# Designing a minibinder against a SlyX family protein

The surface covered by the binder ran along a helical stretch of a SlyX family protein from Phyllobacteriaceae, where aliphatic and aromatic side chains lay among polar and acidic ones. The starting minibinder, 94 residues long, met this surface with its first and third helices.

Target sequence: MENQNDRVTLLEELVAHQAKSIEELSQTVAEQWQIIDATAKKLEALTNRFLALEAVATPTPEITRPPHY

Starting binder sequence: SPVLSPKEIKEEQKKPNEKKKKIVELAIGLGIFAAMIVIIAQIKATDDPKERKKLIKELKKKLKQAEDFVEENAGDDEFLKERVENWKKVIKKL

Modelled complex:
Amino acid sequence: MENQNDRVTLLEELVAHQAKSIEELSQTVAEQWQIIDATAKKLEALTNRFLALEAVATPTPEITRPPHY
Amino acid sequence: SPVLSPKEIKEEQKKPNEKKKKIVELAIGLGIFAAMIVIIAQIKATDDPKERKKLIKELKKKLKQAEDFVEENAGDDEFLKERVENWKKVIKKL
């Protein structure tokens, strides 16, 4: 009765499958970093343009009032 | 062949999710403030005091939305907090 050899073989096949799954997940994470980095750079540029617009749109009255007549 | 250990995989997965969350928070916050810019432009363009008063109420409502968003989602985000505080000052002058 050599069911233990069959069980070890099945476990080895499961481990190999899990190792392949981990490798694929590692690649997916690397791809997600590329997308995140590209998006972050675009958002940084948008933020800088937004700050410029905000500064123009929200002026305070800095000038003194004209003299009364 | 081992690419990453289980600990290294957990750390690598956590970093993209945290950065993605920050990107989304900034994008939402900027959207709220952009709407406020549009409202203040409308305030500057109107001569009708009744319409101006209505627009100021809408601007204050939008500021409340921004405050709540930052408190709930980005409480440690100094950039978004600074935007909220600056807009509070702007609205006080109206």
């Amino acid at each position: 009765m050599e069911n233990q050899n069959d069980r070890v073989t099945l476990l080895e096949e499961l481990v190999a499958h899990q190792a392949k799954s981990i490798e694929e997940l590692s690649q997916t994470v690397a791809e997600q970093w590329q997308i995140i980095d590209a998006t972050a750079k675009k958002l940084e540029a948008l933020t800088n343009r937004f700050l410029a617009l905000e500064a123009v749109a929200t002026p305070t009255p800095e000038i003194t009032r004209p003299p009364h007549y | 062949s081992p690419v990453l250990s289980p600990k290294e995989i957990k750390e690598e997965q956590k970093k993209p999710n945290e950065k993605k969350k920050k990107i989304v928070e900034l994008a939402i916050g900027l959207g709220i403030f952009a709407a406020m810019i549009v409202i203040i432009a409308q305030i500057k363009a109107t001569d009708d005091p009744k319409e101006r008063k209505k627009l100021i109420k809408e601007l204050k409502k939008k500021l409340k939305q921004a405050e709540d968003f930052v408190e709930e989602n980005a409480g440690d985000d100094e950039f978004l907090k600074e935007r909220v505080e600056n807009w509070k000052k702007v609205i006080k002058k109206l």

Every structure and binding outcome here came from computation, and nothing was measured. Each variant carried one or more swaps in the binder and was compared with the best design so far.

## The helices facing target Phe50 and Glu54

The first variant had phenylalanine in place of Ala34, glutamine in place of Ala41 and phenylalanine in place of Asn86. Ala34 had only grazed target Phe50, and the other two had no lasting target contact. Predicted binding was improved, and all three swaps were kept. Phe34 packed against target Leu46 and Phe50, Gln41 brushed target Ala57, and Phe86 lay on target Glu54 and Thr58. The rings probably buried more surface, though no swap could be credited alone.

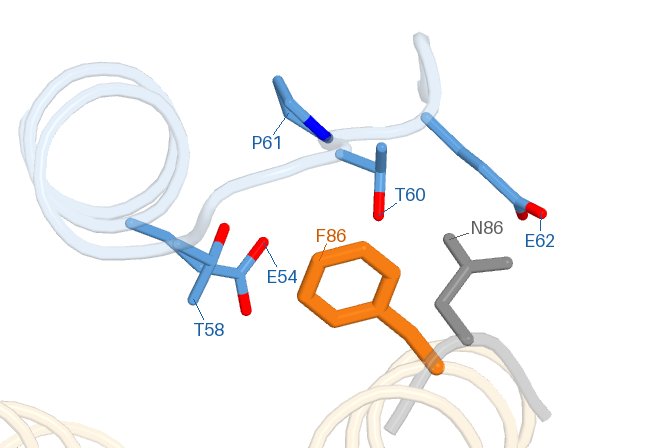
Phenylalanine in place of Asn86 near target Glu54 and Thr58, with the old side chain gray, the new one orange and target residues blue. These views use one predicted model apiece and draw its polar contacts as dashes; the text follows the consensus of the predictions, so the two can differ.

Next came aspartate in place of Gln13, a first-helix residue with no persistent target contact. Predicted binding was unchanged, and Gln13 stayed. The aspartate found no partner either.

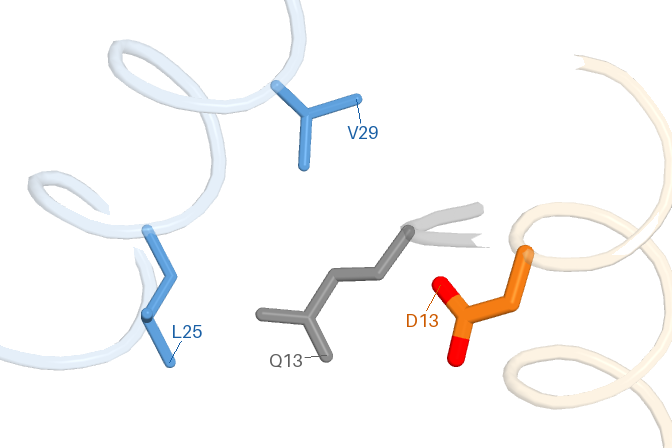
Aspartate in place of Gln13, with target Leu25 and Val29.

Another variant put glutamate in place of Arg83, which lay on the third helix against target Phe50, Leu51 and Glu54 and formed a salt bridge with that glutamate. It was predicted to bind far worse and was dropped. No reliable complex emerged, most likely because an attraction to target Glu54 had become a repulsion.

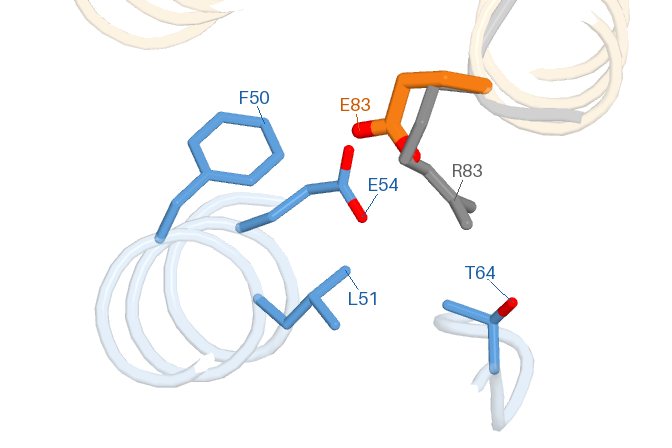
Glutamate in place of Arg83, overlaid on the earlier pose, with target Phe50, Leu51 and Glu54.

Valine in place of Lys20 was paired with valine in place of Ile37. Lys20 had rested on target Ile36, and Ile37 on target Phe50, Leu53 and Glu54. The pair came out ahead in the prediction and joined the best design so far. Both valines kept the same partners, so the contacts did not explain the gain.

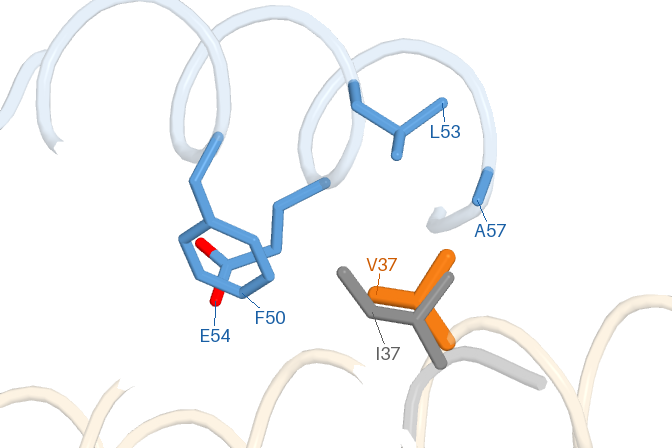
Valine in place of Ile37, with target Phe50, Leu53 and Glu54.

## The target's tail and the neighboring surface

The following variant had isoleucine in place of Asp77 and tryptophan in place of Phe79. Asp77, in a loop, had hydrogen-bonded to target Tyr69, while Phe79 lay against target Thr47, Leu51 and the tail residues Arg65 to Pro67. Predicted binding held level, and neither swap was adopted. Ile77 had no steady partner, and Trp79 left the tail while covering target Thr47, Phe50 and Leu51. Gains and losses may have balanced.

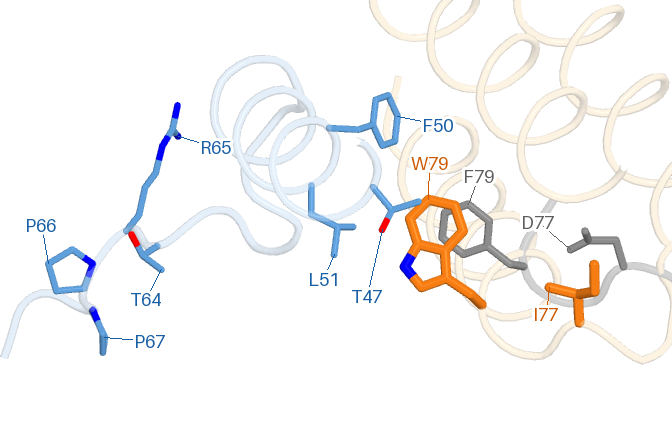
Tryptophan in place of Phe79 and isoleucine in place of Asp77, with target Thr47, Phe50, Leu51 and Thr64 to Pro67.

Lysine in place of Gln13 revisited a residue that made no lasting contact. The variant was predicted to bind about as well and was not kept. Lysine also stayed clear of the target, which probably explained why neither charge mattered here.

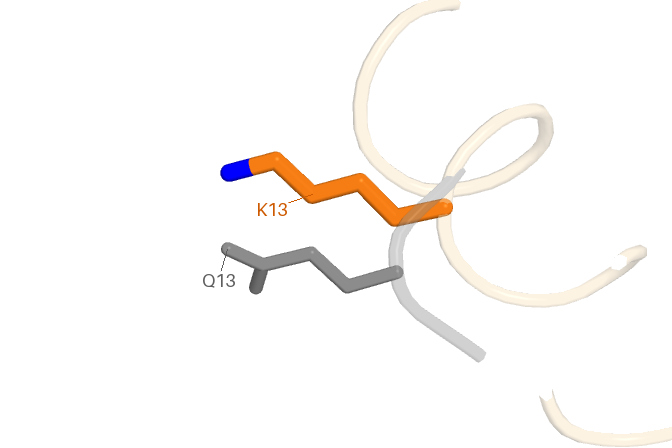
Lysine in place of Gln13, with no target residue near enough to draw.

Methionine in place of Lys22 came with lysine in place of Val37. Lys22 had touched target Tyr69, and Val37 sat against target Phe50, Leu53 and Glu54. This was a much poorer predicted binder, and it was set aside. With no dependable pose to inspect, one plausible cause was a charge forced into a largely nonpolar patch, although the swaps were not separated.

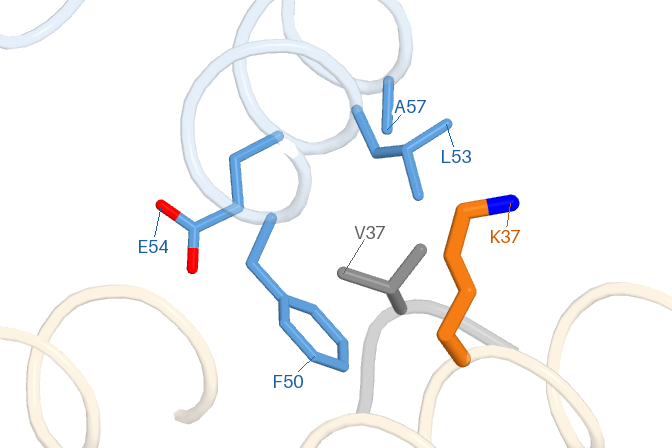
Lysine in place of Val37, with target Phe50, Leu53, Glu54 and Ala57.

Serine in place of Lys22, leucine in place of Ile23 and alanine in place of Leu30 were tried together. The old residues had contacted, respectively, target Tyr69, target Ala40 and Leu43, and target Thr47 and Phe50. Predicted binding was sharply reduced, and none was retained. The complex could not be modelled confidently. Shortening Leu30 may have left a gap mid-interface, but the other swaps could have contributed.

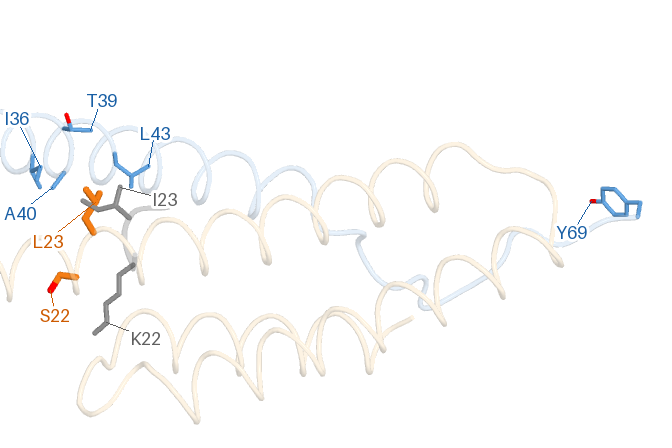
Leucine in place of Ile23 and serine in place of Lys22, with target Ala40, Leu43 and Tyr69.

## The aromatic and charged residues of the third helix

Methionine in place of Phe79 changed the ring lying on target Thr47, Leu51 and the tail. The swap was predicted to weaken binding, so Phe79 stayed. Methionine only skimmed target Thr47, the binder shifted, and its Val90 lost touch with target Thr58. A thin, flexible chain apparently could not replace a broad aromatic face.

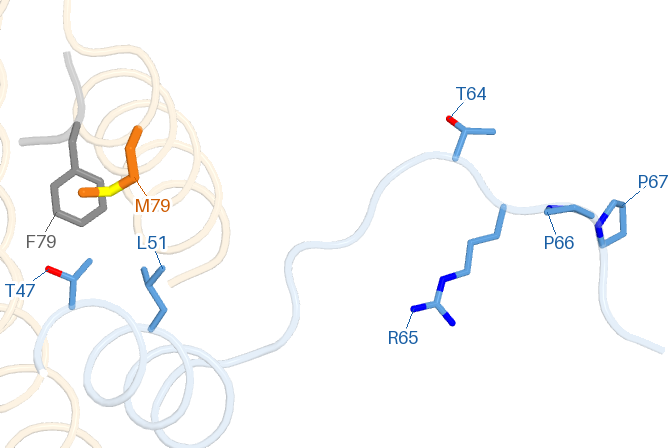
Methionine in place of Phe79, with target Thr47, Leu51 and Thr64 to Pro67.

The next variant combined threonine in place of Phe79, glutamine in place of Glu82 and leucine in place of Arg83. Phe79 had the contacts just described, and Glu82 sat near the like-charged target Glu62. Arg83 touched target Leu51, paired with target Glu54 and hydrogen-bonded to target Thr64. The variant came out far behind in the prediction and was discarded. It had no trustworthy pose. Losing both ring and salt bridge presumably outweighed any relief of repulsion.

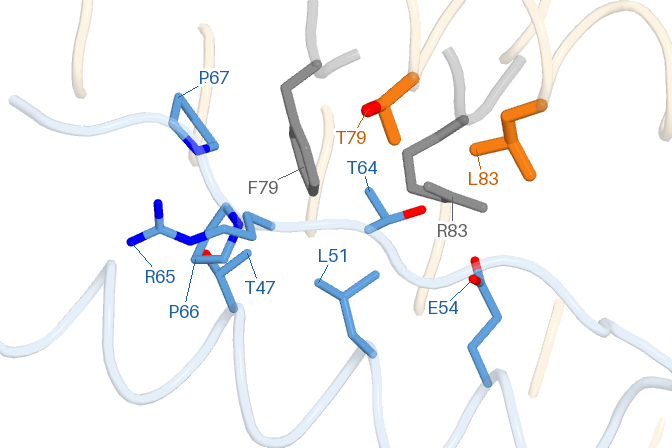
Threonine in place of Phe79 and leucine in place of Arg83, overlaid on the earlier pose, with target Thr47, Leu51, Glu54 and Thr64.

Isoleucine in place of Phe34 accompanied tryptophan in place of both Lys44 and Phe79. Phe34 had been resting on target Phe50 and Leu53, Lys44 hydrogen-bonded to the backbone of target Ala57, and Phe79 lay on target Thr47, Leu51 and the tail. Predicted binding was essentially the same, and the swaps were left out. Ile34 still reached target Phe50, Trp44 kept the hydrogen bond, and Trp79 again covered target Thr47, Phe50 and Leu51. Either large ring seemed acceptable at position 79.

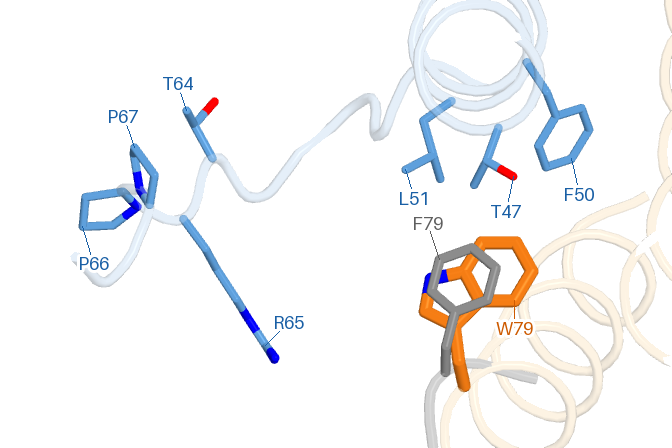
Tryptophan in place of Phe79, with target Thr47, Phe50 and Leu51.

Glutamine in place of Arg83 was joined by leucine in place of Phe86. Arg83 had engaged target Leu51, Glu54 and Thr64, and Phe86 target Glu54 and Thr58. Together they were predicted to weaken binding greatly, and both were dropped. No convincing complex formed in the model, perhaps because target Glu54 lost its charge partner and a covering ring at once.

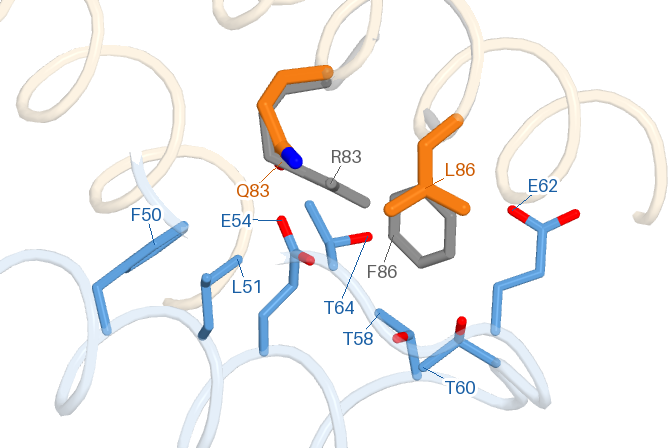
Glutamine in place of Arg83 and leucine in place of Phe86, overlaid on the earlier pose, with target Leu51, Glu54 and Thr58.

Another variant carried isoleucine in place of Phe33, leucine in place of Asp77 and isoleucine in place of Trp87. Phe33 had leaned on target Phe50, and Asp77 bonded to target Tyr69. Trp87 packed against target Glu54 and Thr58 and hydrogen-bonded to the glutamate. Predicted binding was much reduced, so the set went no further. The pose was uncertain. Since Asp77 had earlier been replaced without a net cost, the lost rings were the likelier cause.

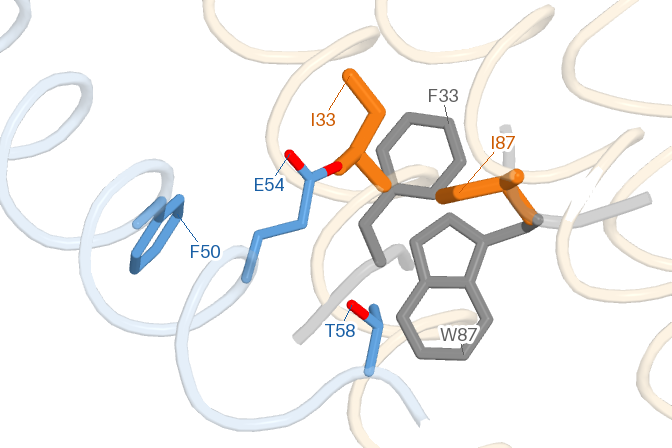
Isoleucine in place of both Trp87 and Phe33, with target Phe50, Glu54 and Thr58.

## The first helix and the surface around target Trp33

Glutamine in place of Pro16 altered a first-helix residue that rested on target Trp33. This variant was predicted to bind far better and became the best design so far. Gln16 hydrogen-bonded to the backbone of target Val29 and packed against target Trp33 and Ile36. The binder's N-terminal loop also engaged, with Val3 on target Glu23 and Leu4 hydrogen-bonding through backbone to target Ser26. Proline cannot donate a hydrogen bond and strains a helix, so glutamine probably both added an anchor and let this end settle against the target.

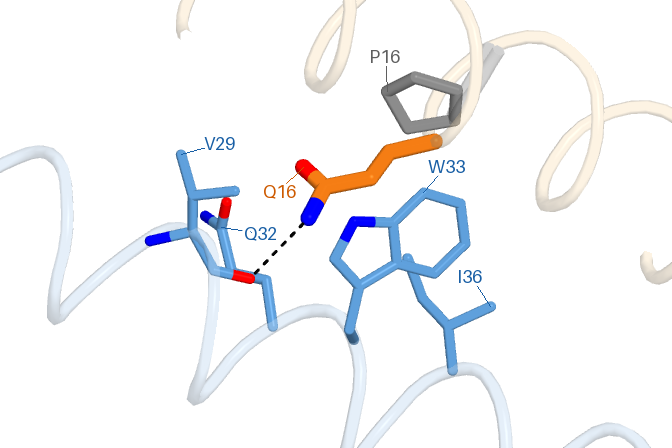
Glutamine in place of Pro16, with target Val29, Gln32, Trp33 and Ile36.

Leucine in place of Val3 was then combined with proline in place of Leu30. Val3 had touched target Glu23, and Leu30 target Thr47 and Phe50. The variant fell far behind in the prediction and was not kept. It yielded no credible pose. A mid-helix proline probably disturbed both backbone and packing, though it was not tested alone.

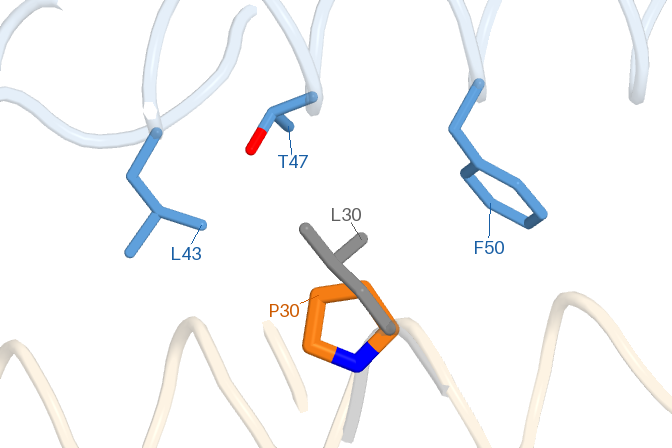
Proline in place of Leu30, overlaid on the earlier pose, with target Leu43, Thr47 and Phe50.

Leucine in place of Lys22 changed a residue that by now had no steady target contact. Predicted binding did not noticeably change, and Lys22 remained. Leucine made no lasting contact either, hinting that the earlier losses involving this position arose from the accompanying swaps.

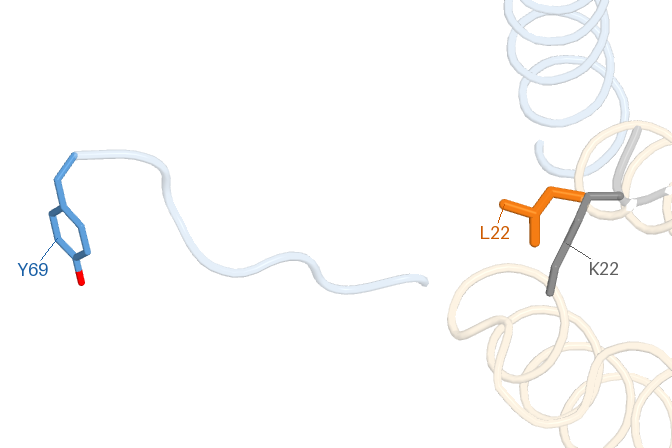
Leucine in place of Lys22, with target Tyr69.

Aspartate in place of Gln16 came with lysine in place of Arg83. Gln16 had engaged target Val29, Trp33 and Ile36, and Arg83 target Leu51 and Glu54. The result was a poorer predicted binder, and both swaps were dropped. Lys83 preserved the salt bridge, whereas Asp16 touched only target Ile36, and binder Glu12 and Lys15 lost their hold on target Trp33. This pointed, without proof, to aspartate, which is shorter and lacks glutamine's donor group.

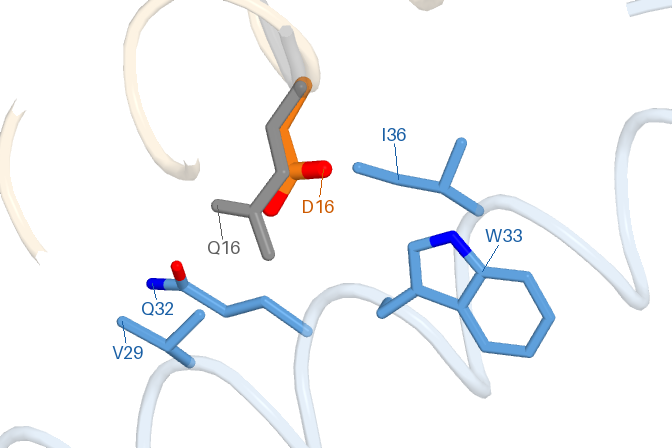
Aspartate in place of Gln16, with target Val29, Trp33 and Ile36.

Phenylalanine in place of both Glu12 and Lys22 was tried with lysine in place of Trp87. Glu12 had touched target Val29 and hydrogen-bonded to target Trp33, Lys22 had no steady partner, and Trp87 engaged target Glu54 and Thr58. Predicted binding was greatly reduced, and the variant was set aside. No reliable pose was found, possibly because contacts were disrupted at both ends of the interface.

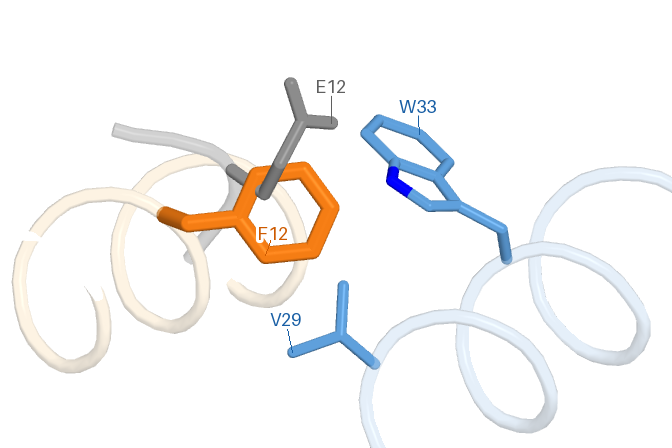
Phenylalanine in place of Glu12, overlaid on the earlier pose, with target Val29 and Trp33.

## The interface as a whole

The best design overall carried Gln16, Val20, Phe34, Val37, Gln41 and Phe86. It was predicted to bind far better than the starting design, with a confidently modelled interface.

Final binder sequence: SPVLSPKEIKEEQKKQNEKVKKIVELAIGLGIFFAMVVIIQQIKATDDPKERKKLIKELKKKLKQAEDFVEENAGDDEFLKERVEFWKKVIKKL

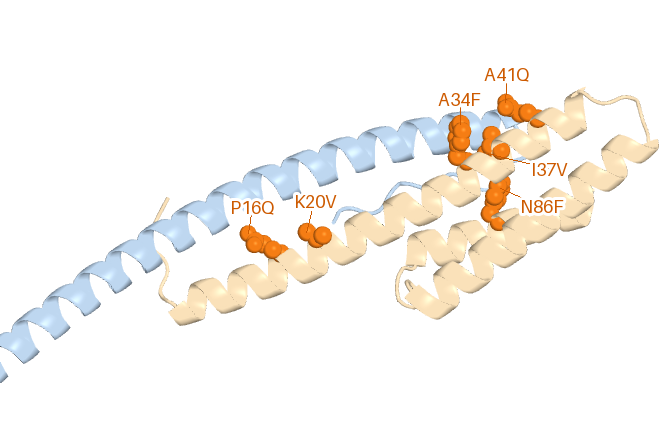
The whole final complex, with the target pale blue, the binder pale orange and side chains that differ from the start as orange spheres.

The predictions favored a nonpolar face along the target helix from Ile36 to Leu53, supplied by binder Val20, Ile23, Leu26, Leu30, Phe33, Phe34 and Val37. Near target Val29 and Trp33, they favored glutamine at binder position 16, able both to pack and to donate a hydrogen bond. Target Thr47 and Leu51 were best served by a large aromatic at binder position 79. Around target Glu54 and Thr58, the favored arrangement was a positive charge at binder position 83 beside the rings of Phe86 and Trp87. Binder positions 13 and 22 appeared tolerant.

The predictions argued against glutamate at binder position 83, methionine at 79 and proline at 16. On the weaker evidence of combined swaps, they also disfavored aspartate at 16, alanine or proline at 30, lysine at 37, a neutral residue at 83 and loss of the tryptophan at 87.